# Nanobody designs against a Flavobacteriales tRNA_anti-like protein

The target was a tRNA_anti-like protein, or one domain of it, from a Flavobacteriales bacterium.

Target sequence: MKRIVILIALLALVGGGWYAWREYNRTAAPTGELEAAETIEAAALLQAYTADESAANARFNGKVLLVSGTVREVKAPENGLVDVVLETGDPLAGVVCQFAQADAPASLTAGTPVRIKGISTGLLLDVVLQRCAIVE

Starting nanobody: QVQLQESGGGLVQAGGSLRLSCAASGSNSNFNIMGWYRQAPGKLRELVAAIFKDGEAIYADSVKGRFTISRDNAKNTVYLQMNSLKAEDTAVYYCNANRITKSDVRSYWGQGTQVTVSS

Modelled complex:
């Protein structure tokens, strides 16, 4: 009785752990491997949101975008995240590309051209992309 | 060592055209981003155009519609076709080649080539 109950519990823990690990790996595809819904320049992306936020929300929010532009700044890591801000021509607003620290490119400098995949979340003060990846 | 050799600069009348070329040579030539910057006297260096490995390009607003960037990946060469040149385009033009990945960020620059647009 006691040995059988312990064995069943151990198999359940091993099986449950294997399913959780498998689901994590299957559902956590890196953004760089996802197909972009659109390719757009950072300035054009901001302009689309500022011109008609409702239309831009419908067009872009929740979608993987491939955004090109030049680096305005790289913000210091905070809460395990690194923000790379792209130039838009508007000094008060940019496209903030939020990377997990492990995925963030090393040593980017201002003025450097880049292409970044990320999932648009909309316009607050800036347009924010989440789960970003650098595109080679 | 990577070396960038620019060519095609010179003196041209306003409304004219020039084509810049930049060939990258050396041991590691896998550049995912190549481009052109320019610097006029008394001004900061500014991006003119950049081109990615798949042919996608970005341009400064001041040159859109007049300049076209292209690249030949097999030759590790980037080109800048400059049409409808204006006096404001007078500057030293610098070739730039980058490898920018998650783990590797390297940037290389040419010596520059003078472009002078006379009125």
């Amino acid at each position: 009785m006691k040995r059988i109950v312990i064995l069943i519990a151990l198999l359940a823990l091993v099986g449950g752990g294997w399913y959780a690990w498998r689901e994590y790996n299957r559902t956590a595809a890196p953004t760089g491997e996802l197909e972009a819904a659109e390719t757009i320049e950072a300035a054009a992306l901001l302009q689309a949101y500022t011109a008609d936020e409702s239309a831009a929300n419908a067009r872009f929010n929740g979608k993987v975008l491939l955004v090109s532009g030049t680096v305005r700044e790289v913000k210091a890591p905070e809460n395990g995240l690194v923000d790379v801000v792209l130039e838009t021509g508007d000094p008060l607003a940019g496209v903030v590309c939020q990377f997990a620290q492990a995925d963030a490119p090393a040593s980017l400098t201002a003025g450097t051209p880049v292409r970044i995949k990320g999932i648009s979340t909309g316009l607050l003060l800036d347009v924010v992309l989440q789960r970003c990846a650098i595109v080679e | 060592q990577v070396q960038l050799q620019e060519s095609g600069g010179g003196l041209v009348q306003a409304g004219g055209s020039l084509r810049l070329s930049c060939a990258a040579s050396g041991s590691n030539s896998n550049f995912n981003i190549m481009g052109w910057y320019r610097q006029a006297p008394g001004k900061l260096r500014e991006l003119v155009a950049a081109i990615f490995k798949d042919g996608e390009a970005i341009y400064a607003d001041s040159v859109k519609g007049r300049f076209t960037i292209s690249r030949d990946n097999a030759k590790n060469t980037v080109y800048l076709q400059m049409n409808s040149l204006k006096a404001e385009d007078t500057a030293v033009y610098y070739c730039n080649a980058n490898r920018i990945t998650k783990s590797d960020v390297r940037s290389y620059w040419g010596q520059g080539t003078q472009v002078t647009v006379s009125s």

The target site comprised strand residues E41, S68–T70 and G111–R115, a helix-and-loop stretch from A102 to L108, and the terminal I134–E136. Both chains are numbered sequentially, without an antibody scheme. All structures and binding changes were computed, and none was checked by experiment.

Mutations refer to the nanobody. Each design was built on and compared with the best so far, the incumbent.

## 1. I33V/K102W

I33V/K102W was predicted to be tolerated, and the starting design remained the incumbent. In CDR1, valine still lay against target P113. In CDR3, tryptophan gave up lysine's salt bridge to target D103 and backbone hydrogen bond to A106, but its backbone bonded to E136, perhaps compensating.

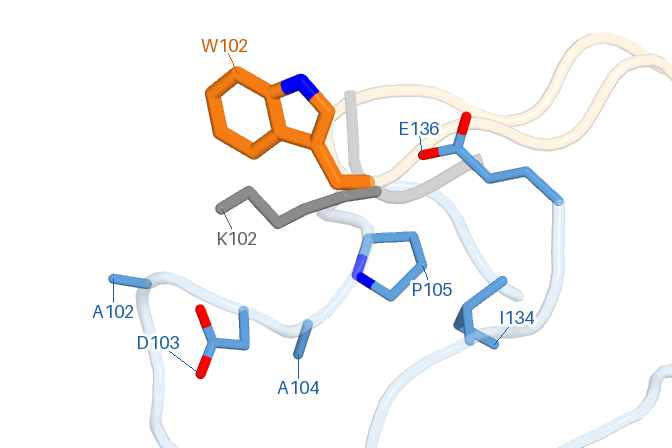
K102W near target D103 and E136, with the old side chain gray, the new one orange and target residues blue. Only one of the repeated predictions is pictured each time, with dashes for its possible hydrogen bonds; the text counts only contacts that most of the models share.

## 2. D54E/Y59K

Predicted affinity was essentially unchanged for D54E/Y59K, which was not adopted. The longer acid preserved CDR2's salt bridge to target R115, and position 59 had no consistent contact before or after.

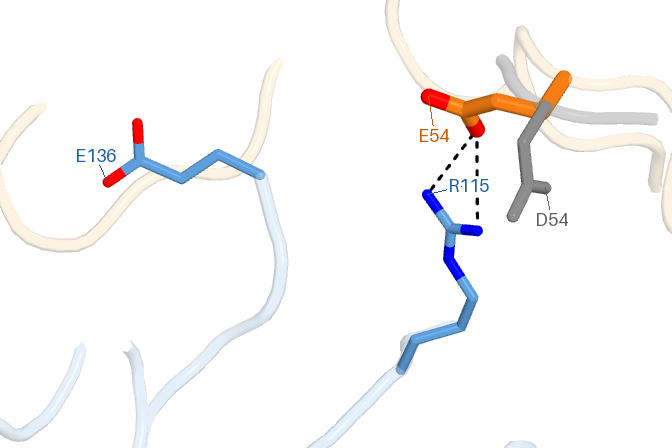
D54E with target R115 and E136.

## 3. F52L/V105I

F52L/V105I was predicted to weaken binding greatly. CDR2's F52 had rested against target S68, V114 and R115, and CDR3's V105 against A106. No reliable complex emerged, so either the lost ring or the bulkier isoleucine could have been responsible.

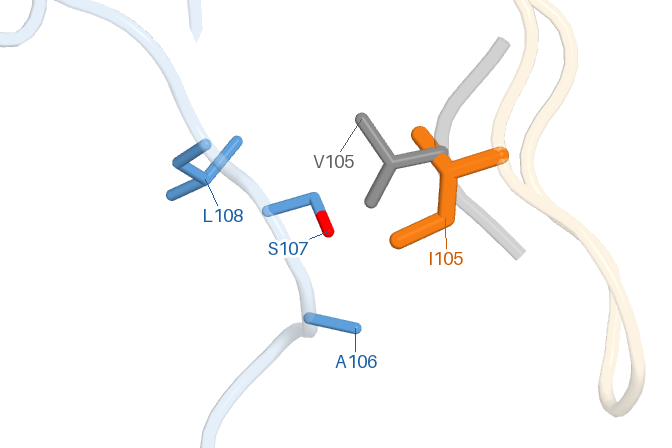
V105I superimposed on the incumbent's pose, near target A106–L108.

## 4. D54A/V105A

D54A/V105A scored below the incumbent. Alanine 54 lost the salt bridge and only grazed target R115, while alanine 105 kept contact with target A106 and added S107. The missing charge was the likelier cost, though it was not tested alone.

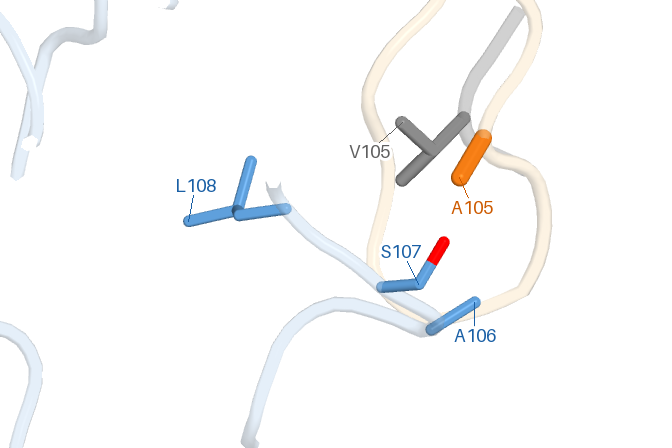
V105A beside target A106–L108.

## 5. F52Y/V105S

Predicted affinity was lower with F52Y/V105S. Tyrosine kept the ring's contacts and added a hydrogen bond to the target V114 backbone, while serine traded packing against target A106 for contact and hydrogen bonds with S107. These bonds may not have repaid the cost of taking hydroxyls out of water.

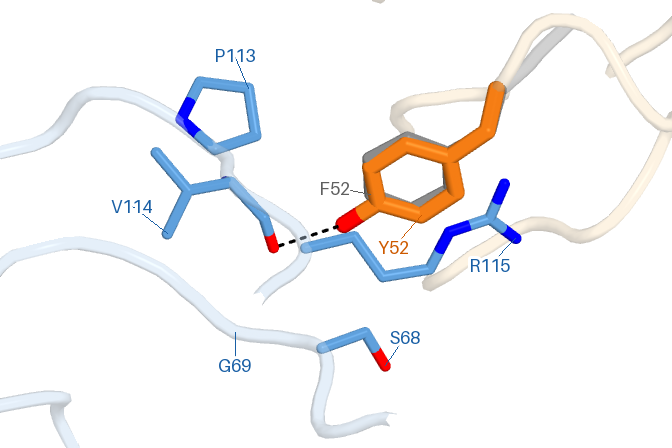
F52Y among target S68, G69 and P113–R115.

## 6. F52R/T101E

F52R/T101E was predicted to be severely damaging, and its binding geometry was uncertain. Arginine replaced a ring lying against target R115, and glutamate replaced a CDR3 threonine touching target E136. Like charges could have repelled at either place.

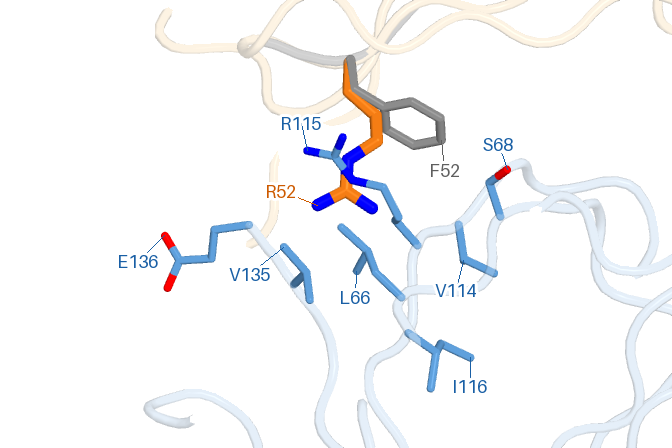
F52R overlaid on the incumbent's pose, near target S68, V114 and R115.

## 7. I33V/E56D

I33V/E56D was predicted to boost binding and became the incumbent. CDR2's E56 had only skimmed target T39 and R115, whereas the shorter aspartate formed a salt bridge with R115, alongside the binder's D54. V33 kept its contact with target P113. Since I33V had also appeared in the neutral first design, the bridge was the more plausible source of the gain.

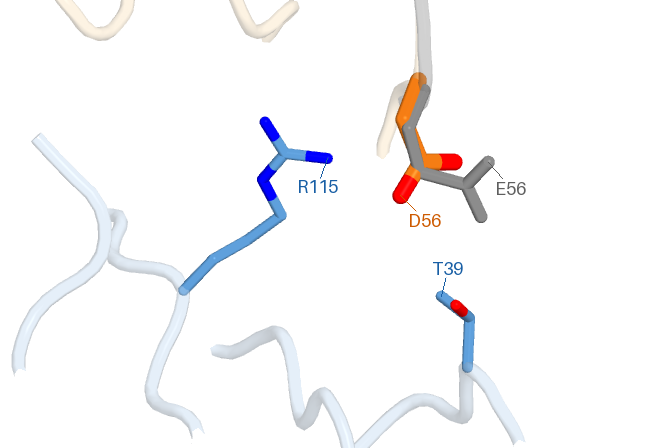
E56D with target T39 and R115.

## 8. D54Y/V105I

D54Y/V105I scored far below the new incumbent. Tyrosine forfeited the salt bridge to target R115. Isoleucine shifted from target A106–L108 to P105 and L108, with a backbone hydrogen bond to S107. The binder's N32 and I58 also lost touch with target E136 and E41, respectively, suggesting a wider disturbance.

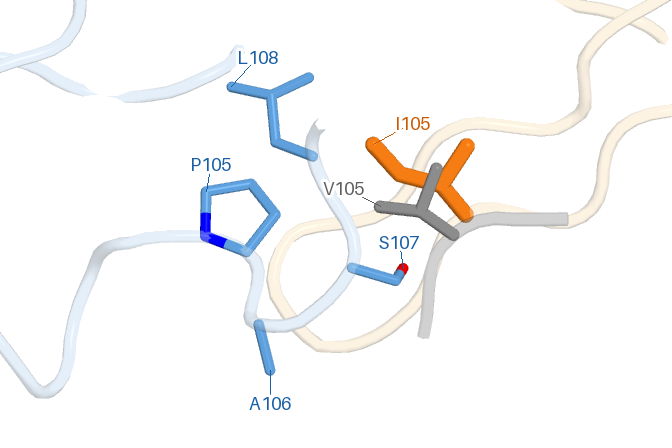
V105I against target P105–L108.

## 9. S29L/F52W

S29L/F52W was predicted to strengthen binding, and both mutations were carried forward. CDR1 position 29 made no lasting contact in either form. Tryptophan left target S68 but still covered P113, V114 and R115, where its broader ring may have fitted better. The binder's framework K64 also gained a salt bridge to target E41, so the cause was not isolated.

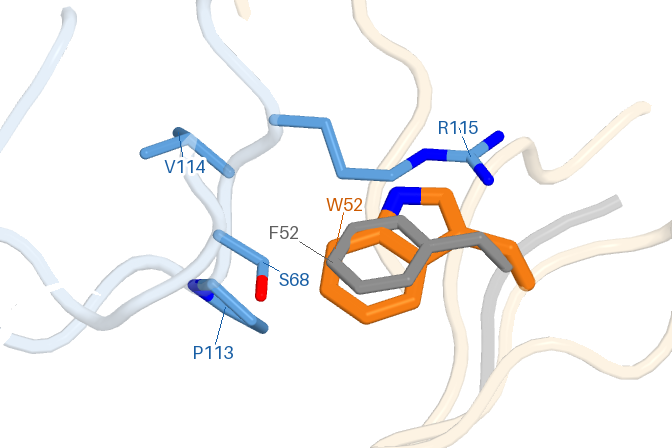
F52W with target S68 and P113–R115.

## 10. N32A/D54G

N32A/D54G was predicted to diminish binding. Alanine loosened CDR1's contact with target E136, and glycine abolished the salt bridge to target R115. The binder's D56 apparently could not make up for these losses.

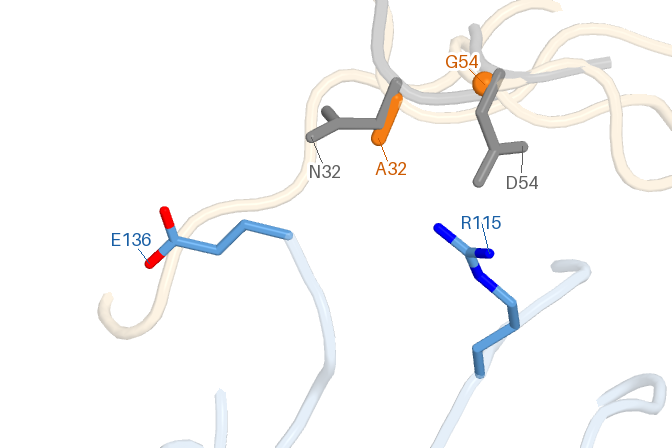
N32A and D54G near target E136 and R115.

## 11. W52Y/I100N

Predicted affinity was much lower for W52Y/I100N, and the nanobody could not be placed reliably. Tyrosine shrank the ring covering target P113–R115, while asparagine put a polar group where CDR3's isoleucine had met target I134. Both plausibly reduced nonpolar packing.

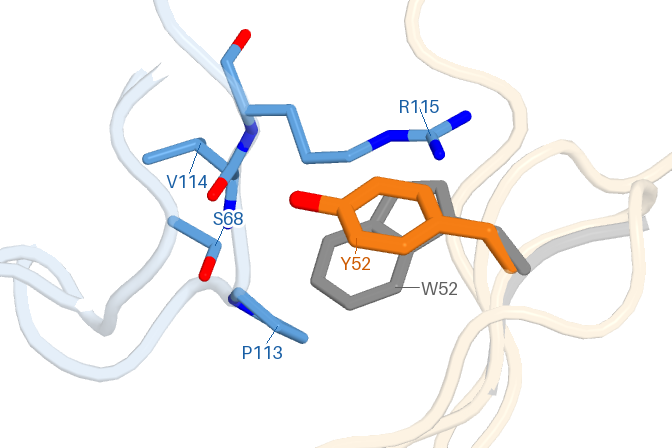
W52Y laid over the incumbent's pose, beside target P113–R115.

## 12. S103T/D104T

S103T/D104T scored level with the incumbent and was set aside. CDR3 position 103 kept its backbone hydrogen bond to target A106, which needed no particular side chain. Threonine 104 lost aspartate's hydrogen bond to target S107, suggesting that this bond was dispensable here.

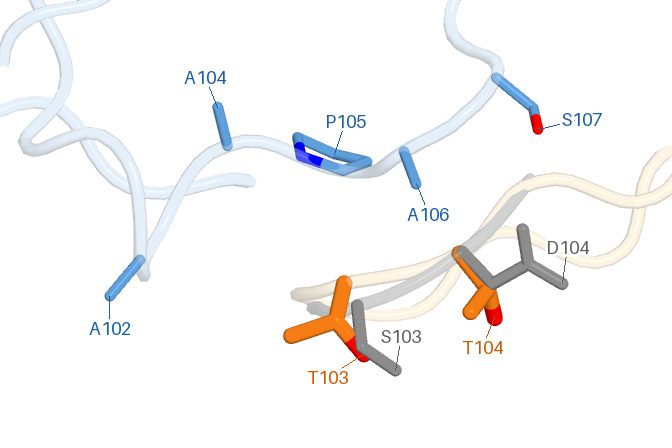
S103T and D104T along target A104–S107.

## 13. N98K/R106E

N98K/R106E was predicted to be advantageous and became the incumbent. In CDR3, N98 had scarcely reached target T112 and P113, whereas lysine settled against both, probably through its long aliphatic stem. Position 106 stayed clear of the target, though its charge reversal could have contributed indirectly. The binder's I58 also gained contact with target P113 while losing E41.

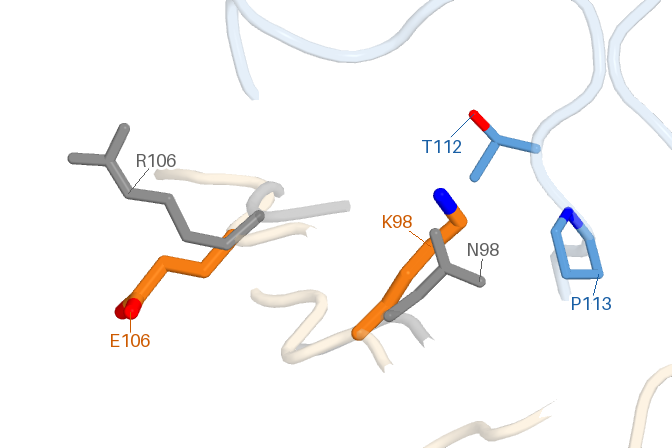
N98K and R106E, with target T112 and P113.

## 14. I100L/D104S

I100L/D104S was predicted to weaken binding sharply and yielded no dependable complex. I100 had only brushed target T112, P113, I134 and E136, and D104 had hydrogen-bonded to target S107. Those modest contacts did not explain the drop, although isoleucine's branching might have helped shape CDR3.

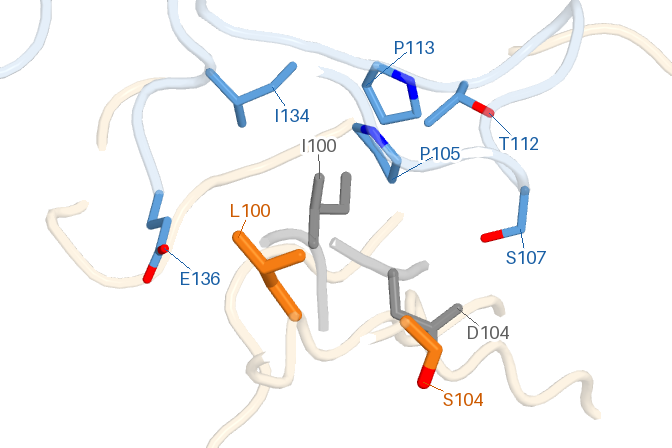
I100L and D104S mapped onto the incumbent's pose, near target I134 and S107.

## 15. D56L/I100T

D56L/I100T scored far below the incumbent, with no trustworthy placement. Leucine removed the charge paired with target R115, and threonine made position 100 smaller and more polar. Their separate effects could not be resolved.

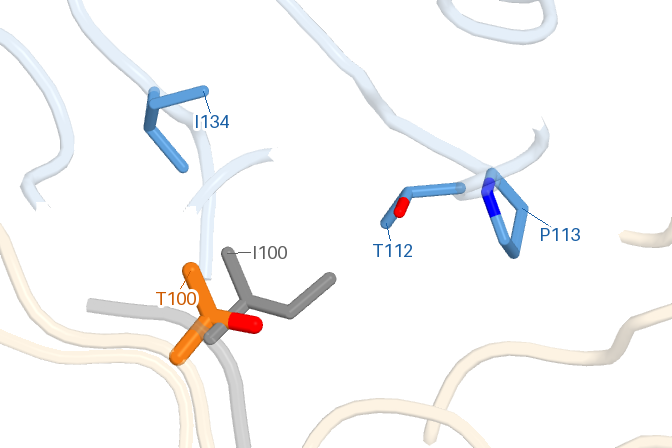
I100T near target T112, P113 and I134.

## 16. I58V/D104E

Predicted affinity was lower for I58V/D104E. CDR2's isoleucine had sat against target G69 and P113, which the shorter valine hardly reached. Glutamate lost the hydrogen bond to target S107, but design 12 had tolerated that loss, making the thinner packing the stronger suspect.

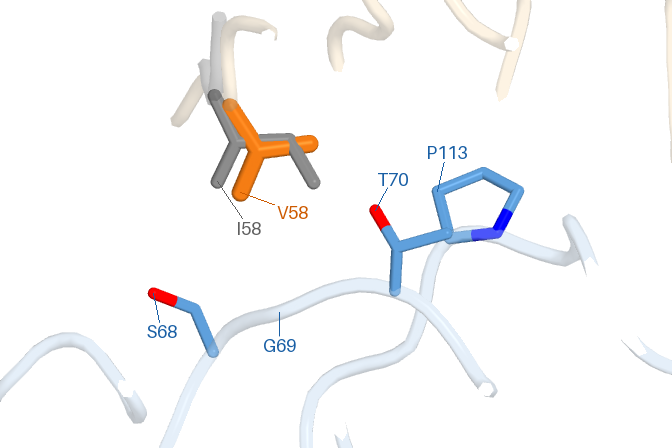
I58V with target S68–T70 and P113.

## 17. K102Y/V105T

K102Y/V105T was predicted to be highly damaging, leaving the binding mode unresolved. The binder's K102 had made only glancing contacts, whereas V105 had nestled against target P105, S107 and L108. A hydroxyl may have suited that partly nonpolar patch poorly, though tyrosine's bulk could also have mattered.

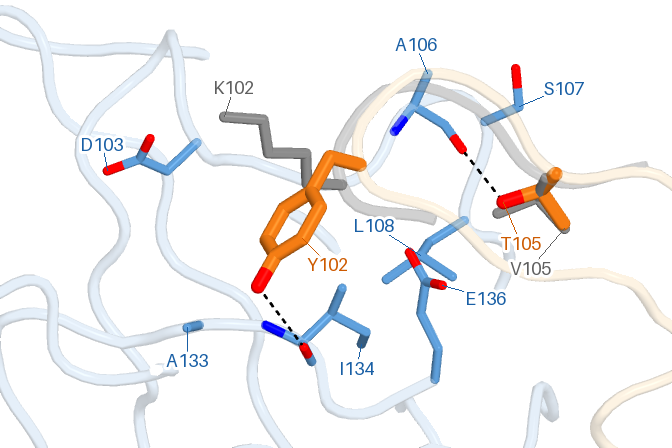
K102Y and V105T near target D103, A106–L108 and E136.

## 18. W52Y/D104F

W52Y/D104F was predicted to diminish binding greatly and gave no convincing complex. Tyrosine again replaced the larger ring over target P113–R115, and phenylalanine put a bulky nonpolar group where aspartate had bonded to target S107. Every design introducing Y52 had fallen behind, though always with a second mutation.

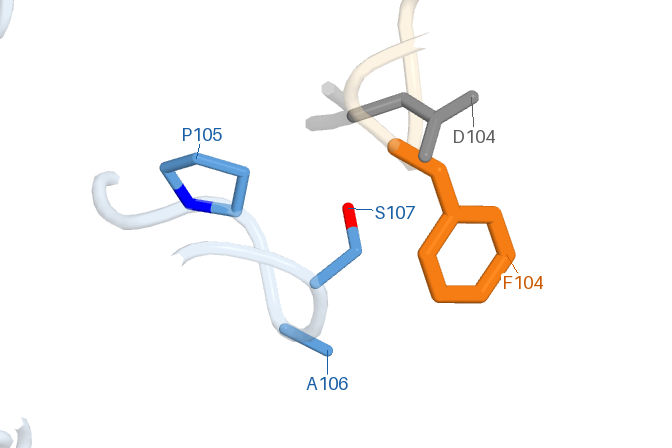
D104F superimposed on the incumbent's pose, beside target P105–S107.

## The resulting nanobody

Design 13 was the best overall, carrying S29L/I33V/F52W/E56D/N98K/R106E. Its predicted affinity was far higher than at the start, and its interface was modelled with confidence.

Final sequence: QVQLQESGGGLVQAGGSLRLSCAASGSNLNFNVMGWYRQAPGKLRELVAAIWKDGDAIYADSVKGRFTISRDNAKNTVYLQMNSLKAEDTAVYYCNAKRITKSDVESYWGQGTQVTVSS

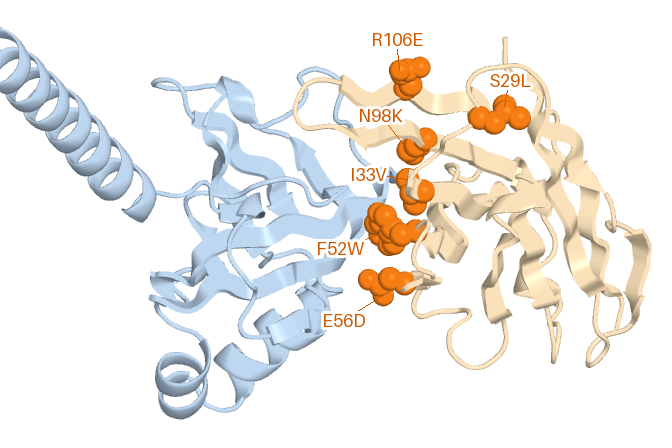
The final complex, with the target pale blue, the nanobody pale orange and side chains that differ from the start as orange spheres.

## What the predictions favored

The interface centered on target T112–R115. The predictions favored a large aromatic at binder position 52, with tryptophan in the best design, and acids facing R115: aspartate or glutamate at 54 and aspartate at 56. The binder's V33, A50, I58 and K98 surrounded target P113, a surface that appeared to suit aliphatic chains long enough to reach it.

Around that core, the framework's Y37 hydrogen-bonded to the target G111 backbone, L47 met T70, and K64 paired with E41. The binder's N32 and T101 lay against target E136, and its V105 fitted the target's P105–L108 loop.

Designs scored lower whenever they removed an acid at binder position 54 or 56, put leucine, arginine or tyrosine at 52, shortened I58, or replaced I100 or V105. Because mutations always came in pairs, these cautions remained inferences. The predictions favored keeping the acidic, aromatic CDR2 intact and treating CDR3 substitutions with care, even apparently conservative ones.